# A minibinder against the bactofilin CcmA

## The starting design

The target is CcmA, a bactofilin-family protein from Chitinophagaceae, and the sequence used may be just one domain of it. The binder is a 66-residue miniprotein. All structures and changes in binding described here are computed, not measured.

Target: MLKLLSLIRKNGICCIPKGAVVHGGIDVSVPLYVYGTIYGEVKAGALVYLGNTGSIVGNVHAARLVVYGQIQGEIMISGEAKMMNSANIIGNISASPLVIDKDARIDGQVNAIHQSAADNNDTAPTQPPRWI

Starting binder: MSKYKVYVIEYKKGDKTYVLLKIQDKETGEIKQYIELEKDDELIKESLEFLEVVYGDFEIKEIKID

Structure prediction before any mutation:
């Protein structure tokens, strides 16, 4: 299990392991995989992948985002964001497109081109992102 | 000559031993980031690898408190 995580890091990616509590802003150009906790702003030039043990308290700027864990803050993604089945978001999300699993929890405003995998039901009562 | 220094600070809190990683800009003295860990050799290694991706090369200084 731990050796698999070590192999992932060897391919020019950045990983914050489970059990690490990081304080301060992060600015990386390679994919960032987060299984620990971050207190600070996250800026990534590529993918941010937040695993189910991962937590971010702060604003997130990234090219792409995949979330299983928790984020509290403003999320601004220049490309695609995916909120997976265990995602728990407190704050506003801006992405284009935005894919939200039916089990994801979002407490905030969504400003994005929404692509639902199953149904074409709006998940927000406010006027969310317009149609693609 | 590396631009950054990482202090690896070992300390006790209750019955457990912890490690604080502090990365400092040598020129300005600014602490750029710090990471709190339980003392675990693999976790420390993985966290230092993270810091290397973000900051590049750095000098390591180990400190034990207590």
């Amino acid at each position: 299990m731990l050796k698999l995580l070590s192999l992932i890091r060897k391919n020019g990616i950045c990983c914050i392991p489970k059990g690490a509590v990081v304080h301060g802003g992060i600015d990386v150009s390679v994919p960032l995989y987060v299984y620990g906790t971050i207190y600070g702003e996250v800026k990534a030039g590529a993918l941010v992948y937040l695993g189910n043990t991962g937590s971010i308290v702060g604003n997130v700027h990234a090219a792409r985002l995949v979330v299983y864990g928790q984020i509290q803050g403003e999320i601004m993604i220049s490309g695609e964001a995916k909120m997976m089945n265990s995602a728990n978001i407190i704050g506003n999300i801006s992405a284009s497109p935005l894919v939200i699993d039916k089990d994801a929890r979002i407490d905030g405003q969504v400003n994005a081109i929404h692509q639902s995998a199953a149904d074409n039901n709006d998940t927000a009562p406010t006027q969310p992102p317009r149609w693609i | 000559m590396s631009k950054y220094k990482v202090y690896v600070i070992e300390y006790k809190k209750g019955d457990k031993t912890y490690v604080l990683l502090k990365i400092q800009d040598k020129e300005t003295g600014e602490i750029k980031q710090y990471i709190e860990l339980e003392k675990d050799d693999e976790l420390i290694k993985e966290s230092l690898e993270f810091l290397e991706v973000v900051y590049g090369d750095f000098e390591i200084k180990e400190i034990k408190i207590d």

The binder meets the target with its third strand and its helix. On the strand, Y34 and E36 form backbone hydrogen bonds with target H23 and V21, while Q33, I35 and L37 lie over target A20 and V22. On the helix, L43 and E46 sit by target P17, and E49 forms a salt bridge with target R9. Binder F50 rests among target C14, I16, V22 and I26, with V53 also against C14.

## The paired strand and the P17 loop

The first design carries E36V. Besides its backbone pairing with target V21, binder E36 lies against target H23 and hydrogen-bonds to it. With E36V on the binder, predicted binding falls far below that of the starting design, which is retained. Valine keeps the backbone pairing but loses both kinds of contact with H23. Although it generally suits strands, it is probably too short and too nonpolar to partner this histidine.

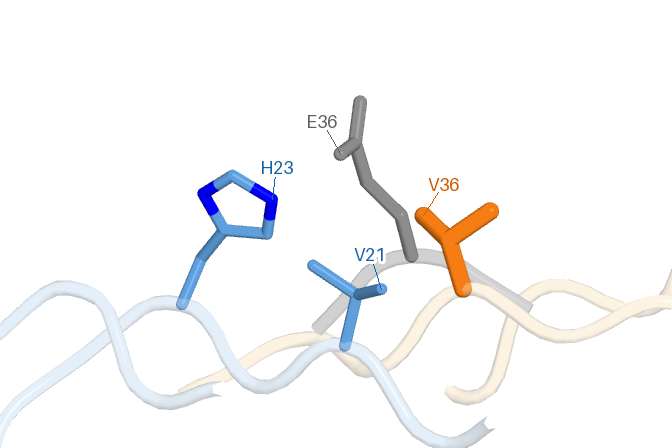
Binder mutation E36V near target V21 and H23, with the old side chain in gray, the new one in orange and target residues in blue. Dashes in these pictures mark polar contacts in a single prediction; some don't hold up in repeat predictions, and the text doesn't count them.

L43T/E49N changes the helix, where binder L43 covers target P17 and G19 and E49 pairs with target R9. This variant is predicted to be a stronger binder and becomes the best design so far. T43 touches only P17, N49 trades the salt bridge for contact with target I8, and binder L37 leaves target A20. Smaller side chains may let the helix settle more comfortably, but the contacts do not explain the gain, and neither mutation can be credited separately.

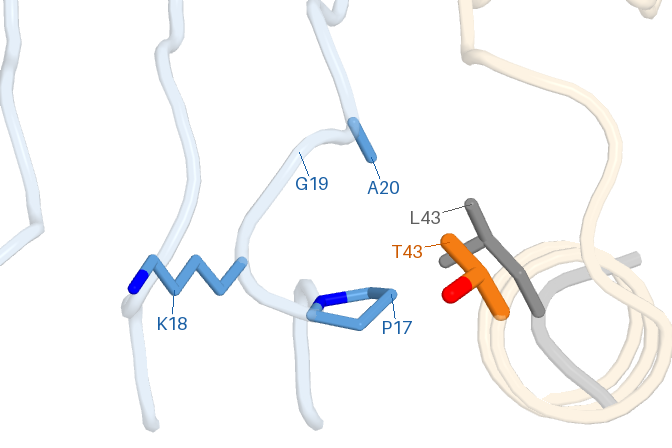
L43T on the binder beside target P17, K18, G19 and A20.

Q33M is added next. Binder Q33 lies against target V22 and hydrogen-bonds to the backbone of target G24 and G25. With Q33M, the binder appears in the model to bind more tightly, and the mutation is carried forward. Methionine gives up the hydrogen bonds and keeps the contact with V22. A flexible, nonpolar chain plausibly suits the valine better, and it avoids the cost of stripping water from an amide.

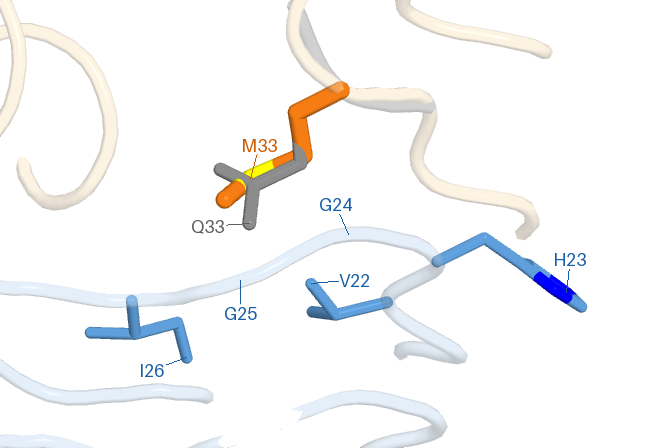
Q33M on the binder with target V22, H23, G24, G25 and I26.

I35L alters the strand residue that spans target A20 and V22. Predicted binding drops sharply against the best design so far, so I35 stays. Leucine still reaches V22 but no longer touches A20. Since the two side chains are isomers, shape is the likely cause: isoleucine branches next to the backbone, which favors a strand and may place its carbons where this surface needs them.

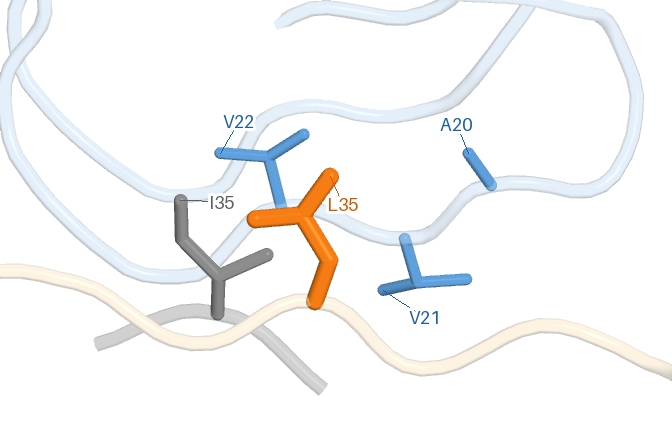
I35L on the binder opposite target A20, V21 and V22.

T43V returns to the helix, where binder T43 touches target P17. The variant is modelled as a stronger binder, making L43V/E49N/Q33M, counted from the start, the best design so far. V43 keeps the P17 contact, and binder F50 regains a contact with target V22. Valine is nearly the shape of threonine, with a methyl in place of the hydroxyl, so it probably offers a better match to the nonpolar proline ring.

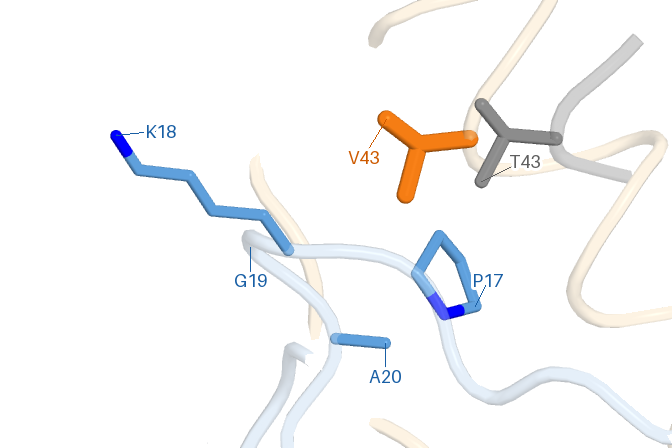
T43V on the binder next to target P17, K18, G19 and A20.

## The hydrophobic patch around V22

F50L replaces the binder ring that sits among target C14, I16, V22 and I26. With F50L, the binder appears to bind less tightly in the prediction, and F50 is kept. Leucine touches the same residues, and new contacts form between binder V53 and target V28 and between binder E62 and target L2. The contacts alone do not account for the loss, though a branched side chain may fit this patch less well than a flat ring.

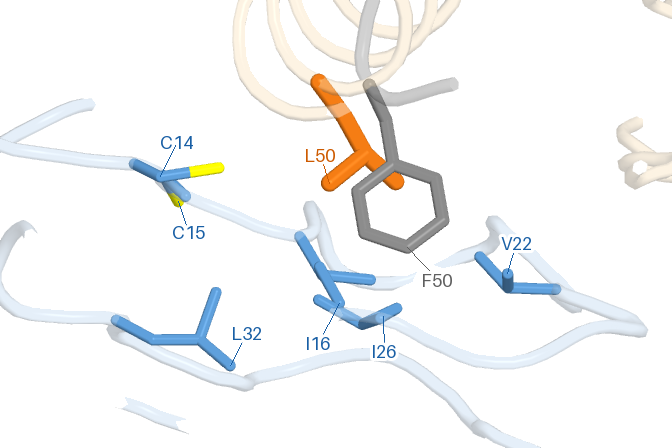
F50L on the binder among target C14, C15, I16, V22, I26 and L32.

I35M/Y55F combines a strand mutation with one on the helix. Binder I35 covers target A20 and V22, while Y55 only grazes target G25. Computed binding goes down, and the pair is dropped. M35 holds V22 but loses A20, which binder L37 now touches, and F55 has no lasting contact with the target. The loss of A20 echoes I35L and points toward position 35, although Y55F could also contribute.

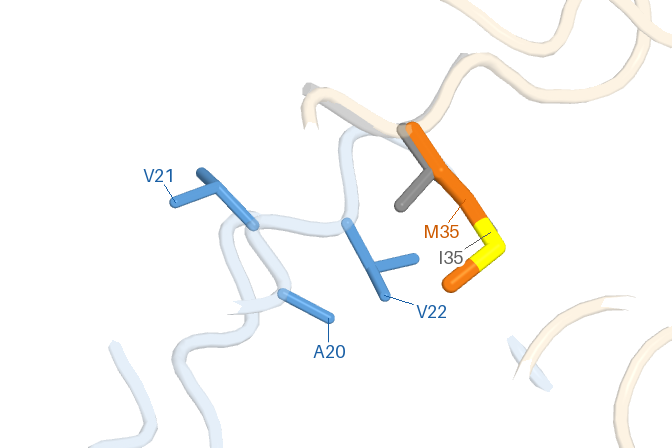
I35M on the binder facing target A20, V21 and V22.

## The helix and the target's N-terminal region

E46L changes a binder glutamate that, in the best design so far, forms a salt bridge with target R9 and lies against target P17. The variant is predicted to be about as effective a binder and is not adopted. Leucine keeps P17 and loses the salt bridge. An exposed ion pair often contributes little because water competes for both charges, which may be the case here.

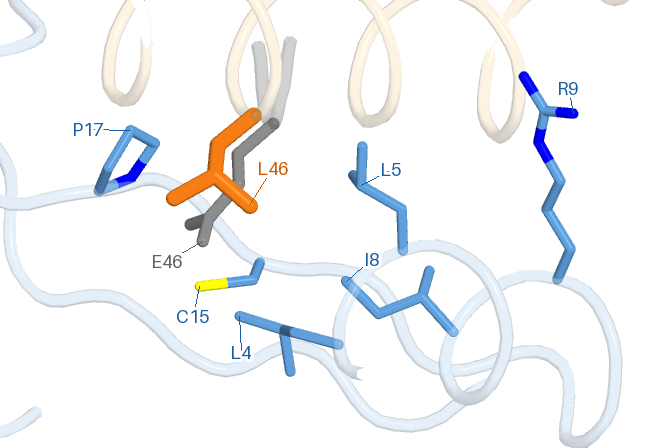
E46L on the binder with target L4, L5, I8, R9, C15 and P17.

E52Y replaces a helix residue with no persistent target contact. With E52Y, the binder appears to bind just as tightly in the model, so E52 remains. The tyrosine reaches target I8 and K10, while binder N49 touches target I8 and binder I60 touches target L5. These additions lie at the rim of the interface and may be too loosely held to matter.

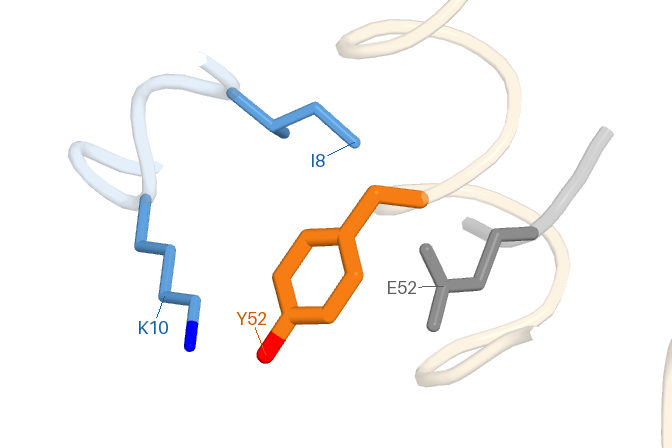
E52Y on the binder near target I8 and K10.

## The strand and the helix together

E36M/F50A changes both binding elements. Binder E36 pairs with target V21 and hydrogen-bonds to H23, and F50 covers target C14, I16, V22 and I26. Predicted binding is far lower, and the design is set aside. The model finds no reliable placement for the binder, so no new contacts can be described. Losing the H23 partner would be consistent with E36V, but the simultaneous removal of the ring prevents assigning the loss to either mutation.

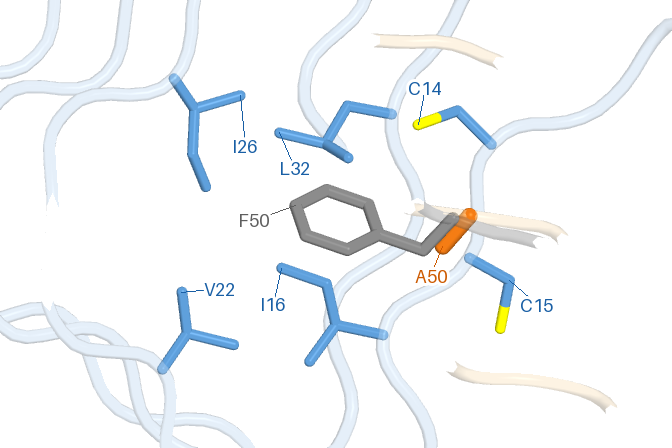
F50A, with the variant laid onto the earlier design's pose, near target C14, C15, I16, V22, I26 and L32.

## Along the helix

E52Y/V54I pairs the tyrosine mutation with a slightly larger residue at 54. Binder E52 has no stable target partner, and V54 touches target V28. The variant is computed to bind about equally well, leaving the best design so far unchanged. Y52 meets target I8, and I54 reaches target I26 as well as V28. As E52Y alone is also neutral, position 54 seems to have room for the extra carbon without benefiting from it.

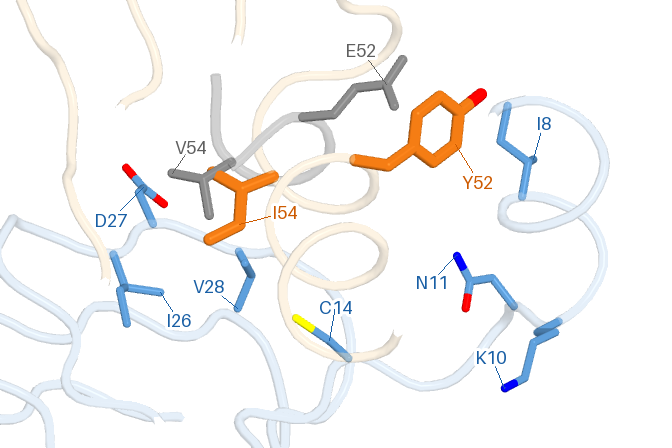
V54I and E52Y on the binder with target I8, K10, N11, C14, I26, D27 and V28.

E52R reverses the charge at the same uncontacted helix position. The binder appears in the prediction to hold the target just as tightly, and the mutation is not kept. Arginine finds no consistent partner either. The similar results for glutamate, tyrosine and arginine suggest a mostly solvent-exposed position.

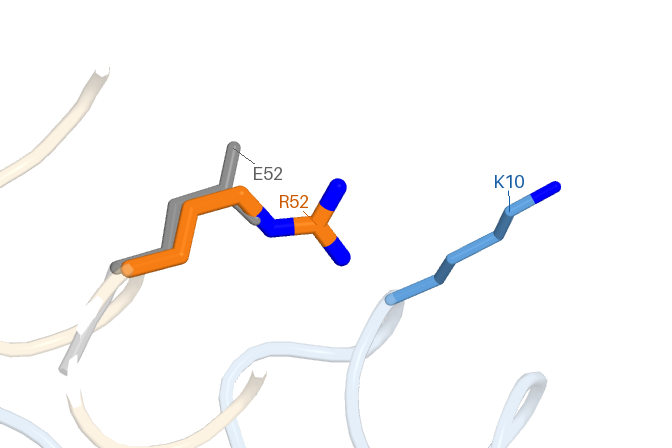
E52R on the binder, shown with target K10.

V53A shortens the binder side chain that lies against target C14. Predicted binding is essentially flat, and V53 stays. Alanine still touches C14, and binder F50 picks up target C15. A small side chain seems sufficient here, and alanine's preference for helices may offset the lost surface.

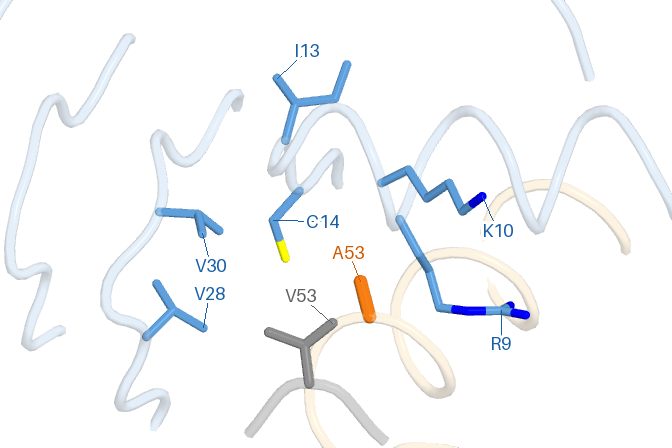
V53A on the binder with target R9, K10, I13, C14, V28 and V30.

E46L/F50A changes neighboring turns of the helix. Binder E46 contacts target R9 and P17, and F50 sits in the patch of target C14, I16, V22 and I26. This variant is modelled as a roughly equal binder and does not replace the best design so far. L46 touches target L5 and P17, A50 only brushes C14, C15 and I16, and binder E36 now lies against target H23 as well.

The result is surprising beside F50L, and the contacts do not fully explain it. Leucine at 46 may compensate, or alanine may permit an adjustment that leucine at 50 does not. The ring is evidently dispensable in at least one modelled setting, which casts more suspicion on E36M in the E36M/F50A design.

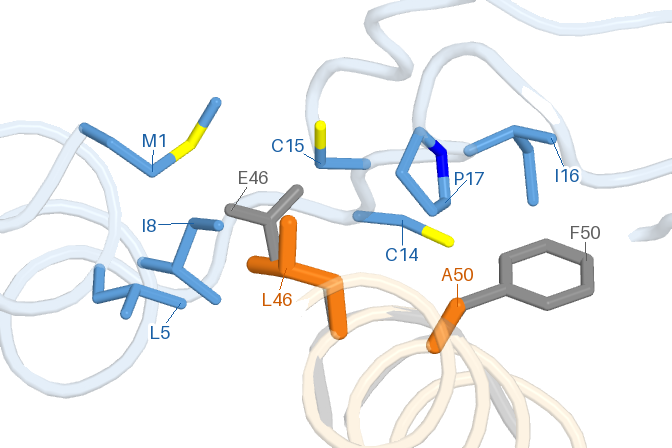
F50A and E46L on the binder with target M1, L5, I8, C14, C15, I16 and P17.

K45F replaces a helix lysine that makes no sustained contact with the target. With K45F, modelled binding appears just as tight, and K45 is retained. The phenylalanine meets target L7. As with E52Y, an added aromatic contact near the target's N-terminus may be too peripheral to help.

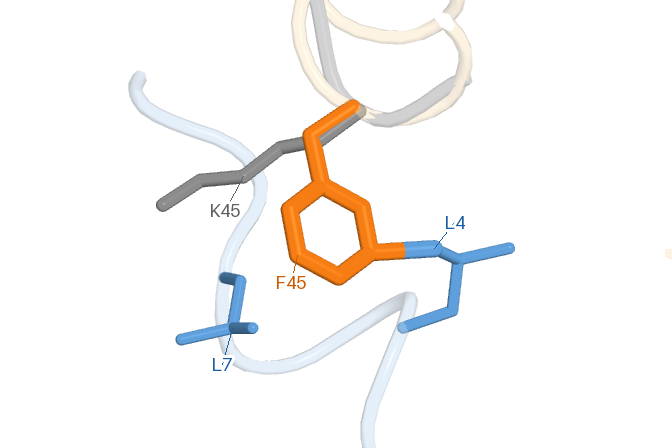
K45F near target L4 and L7, with the old binder laid onto the new pose.

## The side chains flanking V22

M33L/F50Y alters two binder residues that share target V22. M33 also touches target G24, and F50 also touches target C14, I16 and I26. Predicted binding falls steeply, and the pair is discarded. The variant has no dependable modelled pose. Tyrosine may push a hydroxyl into a nonpolar patch, or leucine may lack methionine's reach and flexibility, but neither mutation is tested alone.

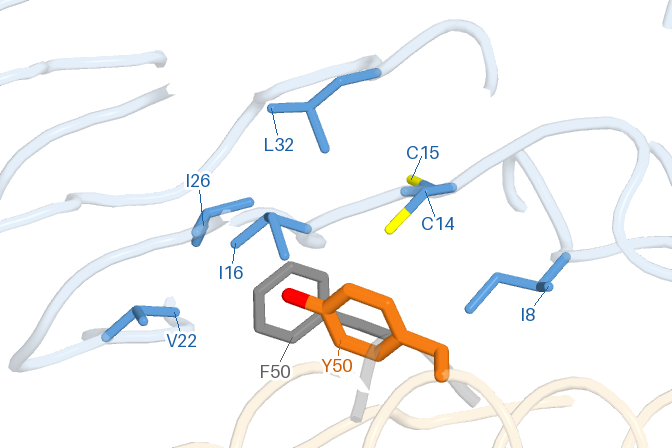
F50Y on the binder with target I8, C14, C15, I16, V22, I26 and L32.

## What the target wants from a binder

The best design overall is Q33M/L43V/E49N. It is predicted to bind far better than the starting design, and its interface is modelled with confidence.

Final binder: MSKYKVYVIEYKKGDKTYVLLKIQDKETGEIKMYIELEKDDEVIKESLNFLEVVYGDFEIKEIKID

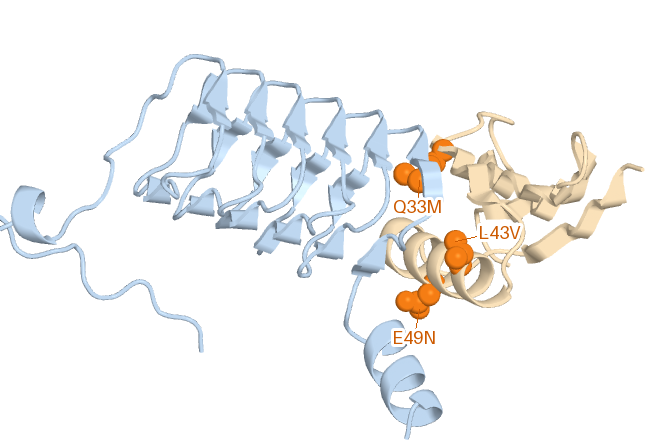
The whole final complex, with the target in pale blue, the binder in pale orange and side chains that differ from the start as orange spheres.

The predictions favor a binder strand paired with target V21 and H23 through the backbones of E36 and Y34. They favor glutamate at 36, able to hydrogen-bond to H23, and isoleucine at 35, spanning target A20 and V22. Every design that replaces either residue has weaker predicted binding, even with a change as modest as I35L. At 33, nonpolar methionine against target V22 and G24 is preferred to glutamine.

On the helix, the predictions favor a compact nonpolar residue at 43, with valine against target P17. Phenylalanine is the best-supported choice at 50, over target C14, I16, V22 and I26. Leucine there is unfavorable, tyrosine appears only in a much poorer double mutant, and alanine is tolerated alongside E46L but not E36M. Asparagine at 49 ends up against target K10, though its own contribution is unresolved.

Binder positions 45, 46, 52, 53 and 54 tolerate the substitutions tried. Neither keeping a salt bridge to target R9 nor adding aromatic contacts near the target's N-terminus shows a clear predicted benefit. The computed gains come with closely matched nonpolar side chains at V22 and P17, while the strand's contacts with A20 and H23 are best left intact.